User: A phenylalanine on a loop of this toxin from Coriobacteriia lies in the site my nanobody is modelled against.

Target: MEVRPVQNIYVHPHALKHGLSEDEILYAWNNFVRSQFRKTPREDQCVRIGYGRHTSGAIQMVGIVKEFGTLIIHAMTPPQPRVLRELGIRGRRGDRL

Starting nanobody: QLQLVESGGGLVQAGGSMRLSCAASGTSDIFLMGWHRQAPGKQRELVARIALGRPNYDDSVKGRFTISRDNTKNTVYLQMNSLKVEDTAVYYCAALDLEDVLFTPDDDYYWGQGTQVTVSS

Predicted starting complex, target first:
């Protein structure tokens, strides 16, 4: 018997407070260009950079990955420089994602 | 501490309908509620779950079962239509509070004691 994990993505209301719609966040999460699990403060946090369906700029997202799926708790654009460095995206000399 | 009380199980003929209810009591802010089932000799399997108004169904029940939640009562319902003999199982209510999702690395689901659903041909 082959079992494939089914990933459900939920957007917590706090992730909507920066003016991004749930649909844009879900699109960007599923079509990410960078993804990395954090080590601290907890190992189930996943940071992603992706693009929305209708946005020209990159979207920074944080999700908590659990058995039931992923709960996205933050989304904002543009990404913070600190997070770009965390993901290994260099901002030296003004490079942009 | 979260407690879950199921009701609504019983005997029904194939093709029939049944509605299960599960009320949660306690002081927790509940993120996810759902239903699992366990048939004799089989592992417990997901039937349906709901969080933030978004339902998710196992493929075996899509189009036949509907999960819903009344947030004012912390009560989840499973409307089961077009029941088949293979739906026979003990149905367990499950819940996960928001604090566990946000602050605990392990998923410690709360479980009800189960309610028997028997579908006769």
């Amino acid at each position: 018997m082959e079992v494939r994990p089914v990933q459900n993505i939920y957007v917590h209301p706090h992730a909507l407070k920066h003016g991004l719609s749930e649909d844009e966040i879900l699109y960007a999460w599923n079509n990410f260009v960078r993804s990395q699990f954090r080590k601290t403060p907890r190992e189930d946090q996943c940071v992603r950079i992706g693009y929305g369906r209708h946005t020209s700029g990159a979207i920074q997202m944080v999700g908590i990955v659990k058995e039931f799926g992923t709960l996205i708790i933050h989304a904002m654009t543009p990404p913070q420089p600190r997070v770009l460095r965390e993901l290994g995206i260099r901002g030296r000399r003004g490079d942009r994602l | 501490q979260l407690q879950l009380v199921e009701s609504g199980g019983g005997l029904v003929q194939a093709g029939g309908s049944m509605r299960l209810s599960c009320a949660a009591s306690g002081t927790s802010d509940i993120f996810l509620m759902g239903w699992h089932r366990q048939a004799p000799g089989k592992q417990r399997e997901l039937v349906a779950r709901i969080a933030l108004g978004r339902p998710n169904y196992d493929d075996s029940v899509k189009g036949r079962f509907t999960i819903s939640r009344d947030n004012t009562k912390n009560t989840v319902y499973l409307q089961m239509n077009s029941l088949k003999v293979e739906d026979t199982a003990v149905y367990y209510c499950a819940a996960l509070d928001l604090e566990d999702v946000l602050f605990t690395p392990d998923d410690d689901y709360y479980w009800g004691q189960g309610t028997q659903v028997t579908v006769s041909s």

What surrounds it?

Advisor: That is target F68, ringed by binder F31, L32, R49, L96 and V101. Nearby, the target offers aromatic Y10 and charged R42, K66 and E67. All structures and binding outcomes here are computed, not measured. Numbering runs sequentially along each chain, without an antibody scheme.

User: Binder D106 in CDR3 only grazes target K66. Does D106S cost us anything in binding?

Advisor: No, it gains predicted binding and becomes the working design. Serine also grazes K66, while binder D107 loses its packing and salt bridge there and rests against target E67. These contacts do not readily explain the gain.

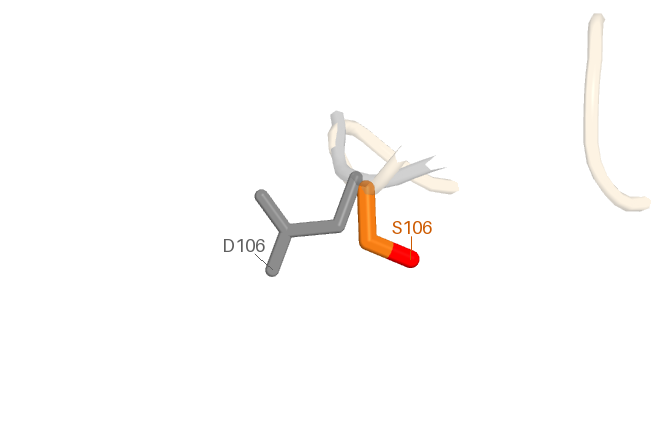
D106S, with the old side chain gray and the new one orange; target residues, blue in close-ups, are too distant to appear here. Only one of the repeated predictions is pictured each time, with dashes for its possible hydrogen bonds; the text follows the consensus of the predictions, so the two can differ.

User: Binder F31 in CDR1 lies against target Y10, F68 and L71. How would you characterise the impact of F31Y on the bound state?

Advisor: The modelled bound state is greatly destabilised, and no reliable pose emerges. The added hydroxyl probably lacks room or a partner in this hydrophobic patch.

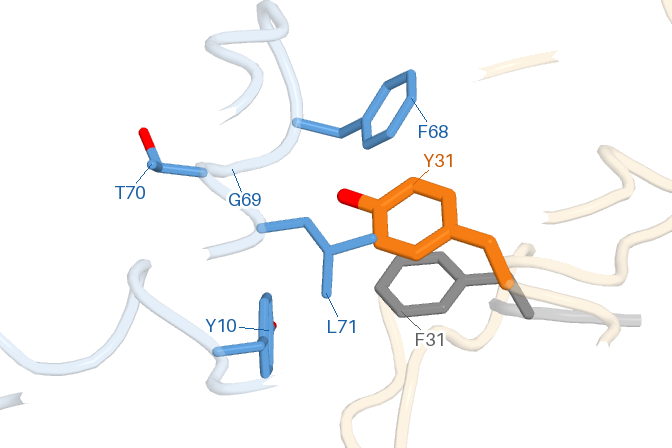
F31Y beside target Y10, F68 and L71.

User: Binder L32 in CDR1 touches target F68. R54 in CDR2 meets target Y10, the I9 backbone and, through a salt bridge, E22. Any binding benefit from L32F/R54A?

Advisor: None. The pair is a large predicted liability and cannot be placed with confidence. Crowding at F68 or losing arginine's contacts could each be responsible.

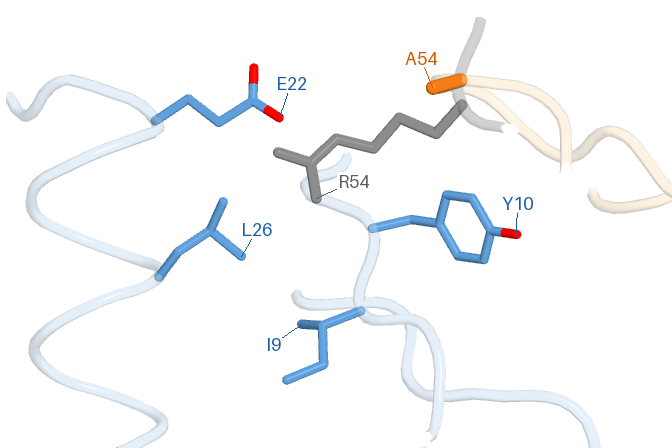
R54A with target I9, Y10, E22 and L26.

User: Binder R49 in CDR2 forms a salt bridge with target E67 and leans on F68. Is the effect of R49A on affinity positive, negative, or null?

Advisor: Negative, by prediction. The pose is uncertain, but alanine presumably supplies neither the charge nor the reach for those contacts.

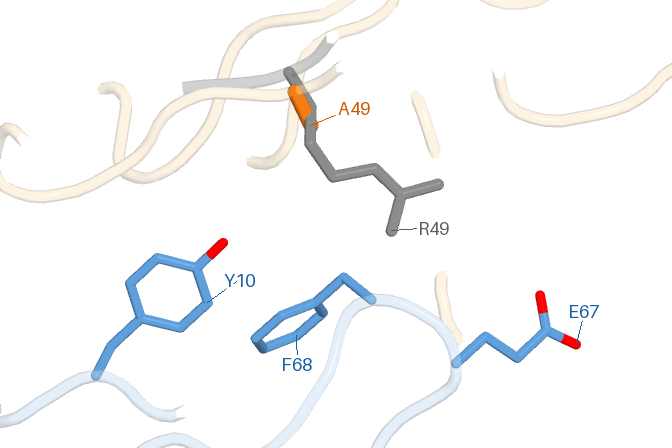
R49A near target Y10, E67 and F68.

User: Binder A51 in CDR2 sits against target Y10. Does A51P cost us binding?

Advisor: Yes, much of the predicted binding is lost, with no dependable pose. Proline may distort the backbone, since it restricts rotation and removes an amide hydrogen.

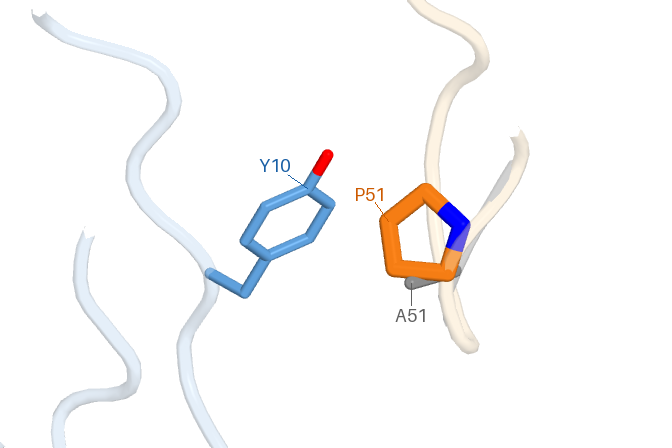
A51P laid onto the earlier design's pose, beside target Y10.

User: Binder R54 contacts target I9, Y10 and E22, and T104 in CDR3 has a backbone hydrogen bond to target K66. What does R54K/T104F do to the bound state?

Advisor: Its computed stability is essentially unaltered, so the pair is not kept. Lysine holds Y10 and E22 but drops the I9 bond. Binder F104 makes backbone bonds to target R42 and K66, and binder D107 regains its K66 salt bridge. Gains and losses may cancel.

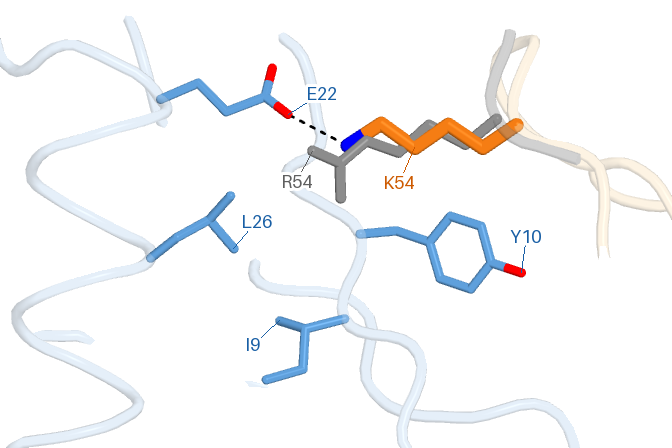
R54K with target I9, Y10, E22 and L26.

User: Back at binder A51, against target Y10, is there any benefit from A51E?

Advisor: None. It is a severe predicted liability, leaving no trustworthy pose. A carboxylate would likely give up water beside the aromatic ring with little in return.

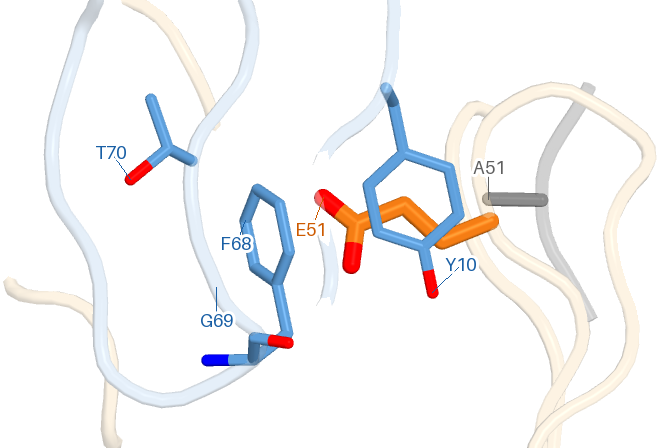
A51E laid onto the earlier design's pose, near target Y10 and F68.

User: In CDR3, binder V101 touches target F68 and has a backbone bond to R42, while binder P105 has one to target K66. Is V101A/P105L positive, negative, or null for affinity?

Advisor: Strongly negative in the prediction, with no clear placement. Lost valine packing or a loop loosened without proline could be the cause; this candidate cannot separate them.

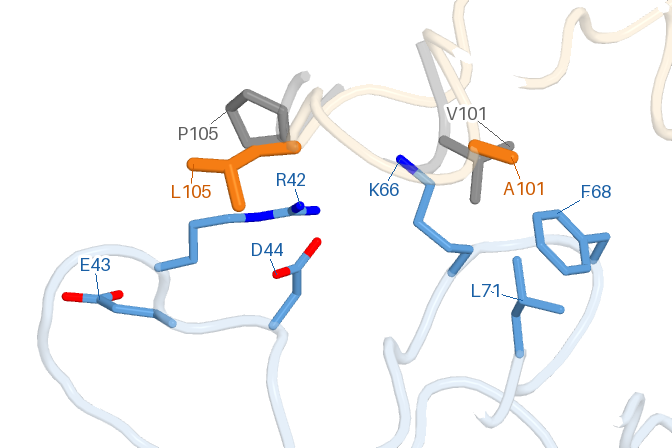
V101A/P105L with target R42, K66, F68 and their neighbours.

User: Binder L52 in CDR2 brushes target Y10, V11, H12, P13 and L71. Do we lose anything with L52D?

Advisor: Yes, predicted binding is lost, and the pose is unresolved. Even lightly touched, this largely nonpolar surface may suit leucine better than a charge.

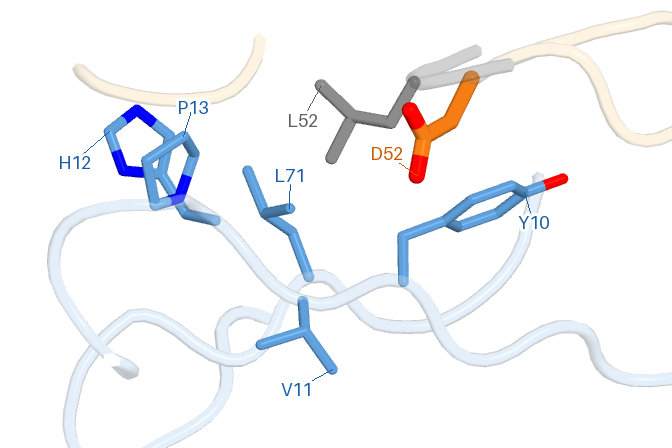
L52D near target Y10, V11, H12, P13 and L71.

User: In CDR3, binder D97 has no lasting target contact and F103 skims target R42. How does D97S/F103N affect the bound state?

Advisor: It is predicted to be stabilised, and both replacements join D106S in the working design. S97 still has no steady partner and N103 only skims R42, so the contacts explain little, and neither replacement can take the credit alone.

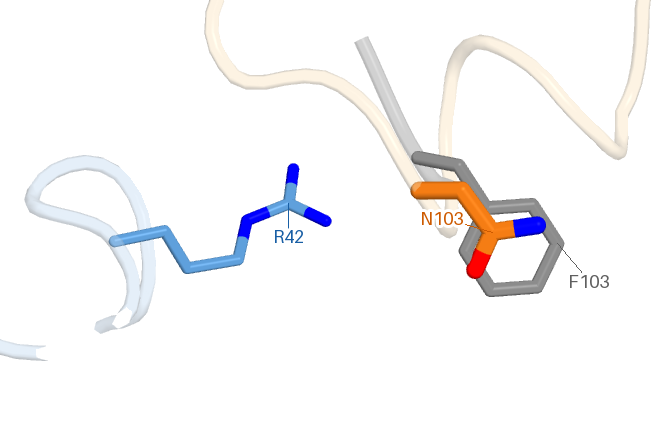
F103N beside target R42.

User: On this background, binder L52 lightly touches target Y10, V11, H12 and L71. Any benefit from L52D now?

Advisor: None. It remains a predicted liability. Aspartate settles against Y10, and binder N56 loses its hydrogen bond to target N8. Again, a charge seems poorly suited here.

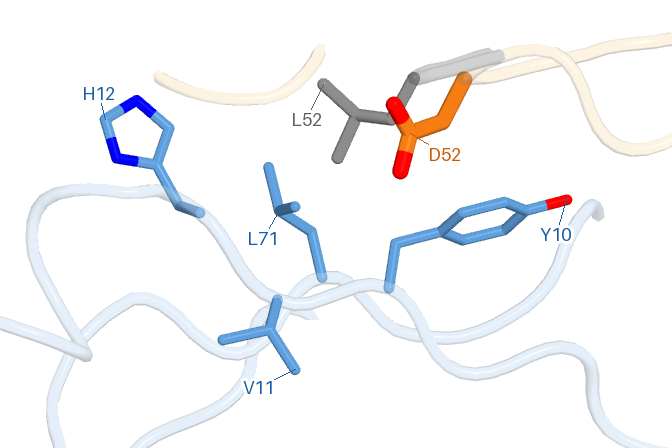
L52D with target Y10, V11, H12 and L71.

User: Binder A51 still rests on target Y10. Is the effect of A51L on affinity positive, negative, or null?

Advisor: Positive, as computed, and it is carried forward. Leucine reaches both Y10 and target F68, plausibly filling hydrophobic space between them. Binder F31 shifts from Y10 to target H12, which also gains a hydrogen bond with binder D29. In exchange, binder N56 lets go of target N8, and binder V101 of F68.

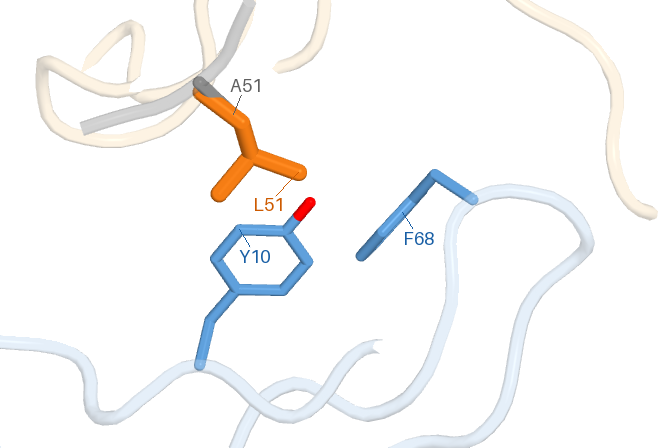
A51L beside target Y10 and F68.

User: With binder L51 touching target Y10 and F68, does L51E cost us binding?

Advisor: Yes, predicted binding falls sharply, and no convincing pose remains. Glutamate fares badly from either starting residue, suggesting that added length helps only when it is nonpolar.

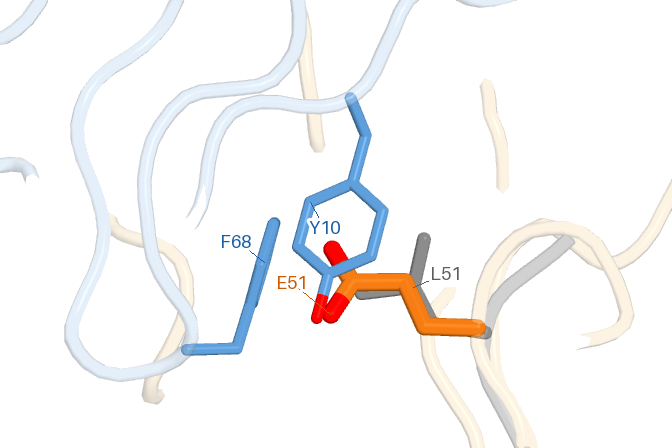
L51E laid onto the earlier design's pose, with target Y10 and F68.

User: Binder T104 now has a backbone hydrogen bond to target R42. How would you describe the impact of T104S on the bound state?

Advisor: The modelled state is about as stable, so threonine stays. Serine keeps the same bond, which suggests that threonine's methyl contributes little.

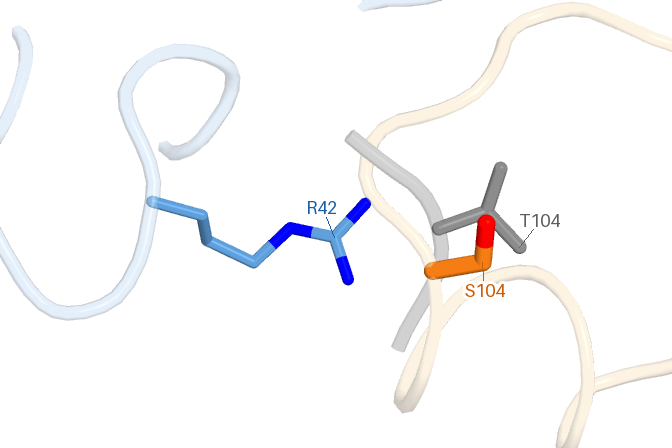
T104S beside target R42.

User: Binder R49 still pairs with target E67 and lies against F68. Any binding benefit from R49K?

Advisor: None. It is predicted to harm binding. Lysine trades both contacts for a hydrogen bond to the F68 backbone, and binder Y109 loses its hold on E67. Charge alone appears insufficient; arginine's longer reach and flat guanidinium group probably matter.

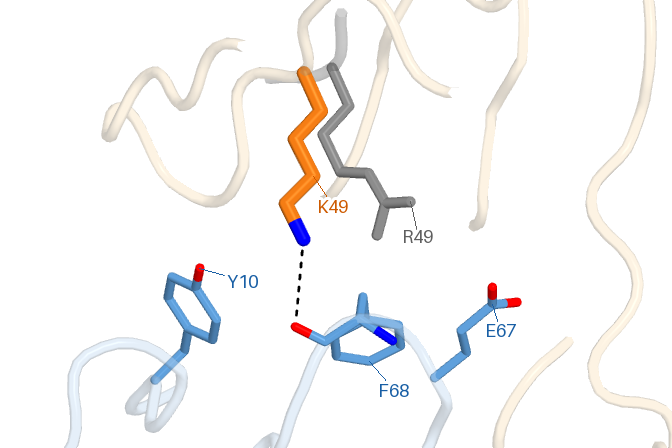
R49K near target Y10, E67 and F68.

User: Returning to binder T104 and its backbone bond to target R42, is T104R positive, negative, or null for affinity?

Advisor: Positive in the prediction, so it enters the working design. Arginine loses that bond and merely grazes target R42 and K66, both positively charged themselves. The contacts leave this gain unexplained.

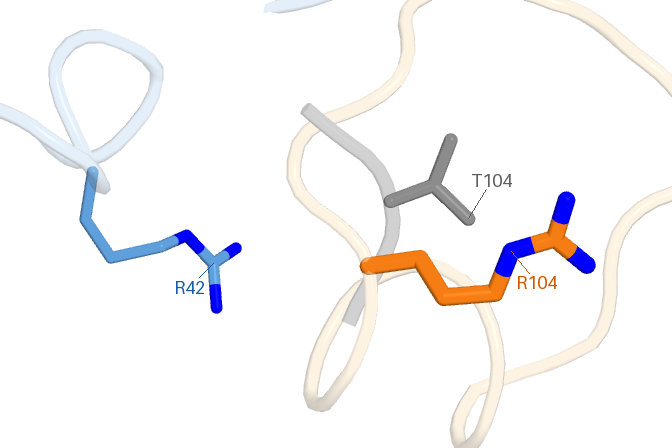
T104R beside target R42.

User: Binder L102 in CDR3 makes a backbone hydrogen bond to target R42. Does L102D carry a cost?

Advisor: Yes, computed binding weakens. Aspartate finds no steady partner, despite R42's opposite charge. Binder P105 gains contact with target I64, but binder V101 loses its bond to R42, and binder S106 and D107 lose theirs to target K66. The loop seems to shift away from its anchors.

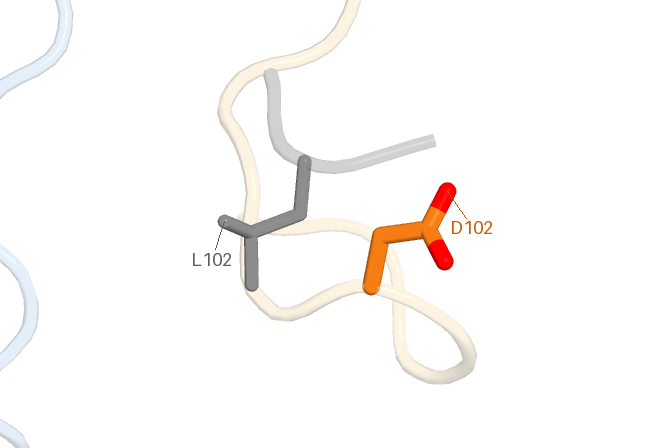
L102D, with the old binder laid onto the new pose and no target residue near enough to draw.

User: Binder R104 sits at the fringe of target R42 and K66. What is the impact of R104W on the bound state?

Advisor: It is predicted to be destabilised. Tryptophan only brushes R42, and such faint contacts offer no clear reason for the difference.

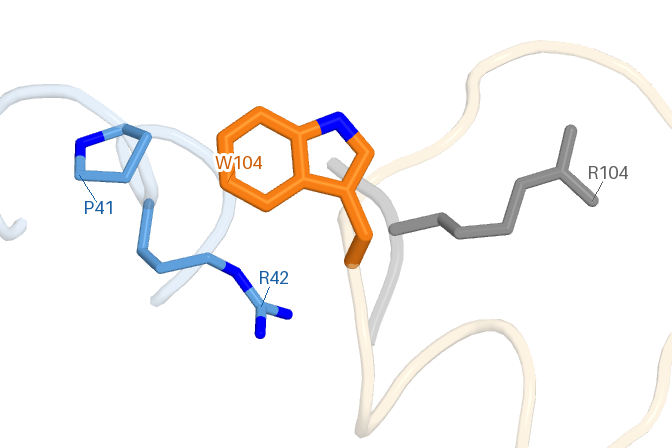
R104W with target P41 and R42.

User: Binder L51 contacts target Y10 and F68, while binder D100 in CDR3 has no steady target partner. Any benefit from L51A/D100S?

Advisor: None. This candidate is a predicted liability. Alanine touches only Y10, and serine grazes target K66. Binder F31, R54 and N56 regain contacts with target Y10, E22 and N8 respectively, but binder D29, F31 and L52 lose theirs with target H12. Much of this reverses the changes seen with A51L, making alanine the likely cause, though D100S may contribute.

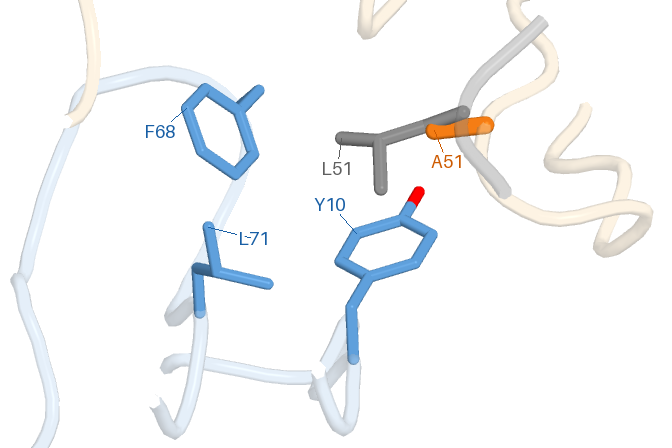
L51A near target Y10, F68 and L71.

User: Which design comes out best overall?

Advisor: The one carrying A51L/D97S/F103N/T104R/D106S. Its predicted binding is far better than the starting nanobody's, with moderate confidence in the modelled interface.

Final nanobody: QLQLVESGGGLVQAGGSMRLSCAASGTSDIFLMGWHRQAPGKQRELVARILLGRPNYDDSVKGRFTISRDNTKNTVYLQMNSLKVEDTAVYYCAALSLEDVLNRPSDDYYWGQGTQVTVSS

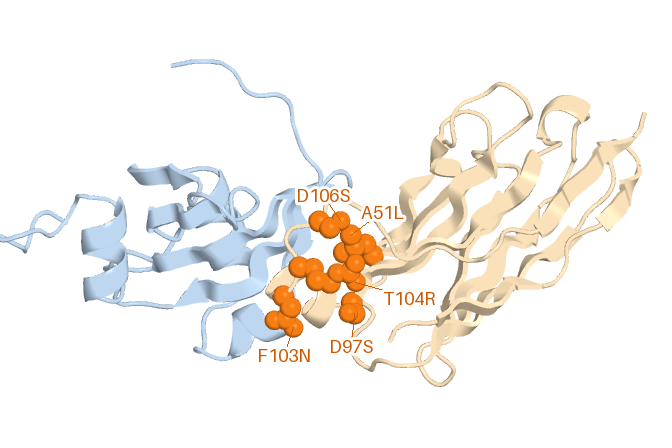
The whole final complex, with the target pale blue, the binder pale orange and side chains that differ from the start as orange spheres.

User: What does this target want from a binder?

Advisor: The predictions favor a hydrophobic cover over target Y10, F68 and L71, built from binder F31 and leucines at 32, 51 and 96. Binder F31, L52 and L98 extend it to target H12, where binder D29 adds a hydrogen bond. At binder 49 they favor arginine, pairing with target E67 while lying against F68.

CDR3 holds target R42 through backbone bonds involving binder V101 and L102, and target K66 through binder P105, S106 and the D107 salt bridge. Binder S106, R104 and the S97/N103 pair are favored for reasons the contacts do not show.

On the binder, the predictions argue against acidic side chains at 51, 52 and 102, proline at 51, tyrosine at 31, alanine or lysine at 49, and tryptophan in place of R104. L32F/R54A and V101A/P105L are also disfavored, although only as pairs, since none of those replacements is tested alone.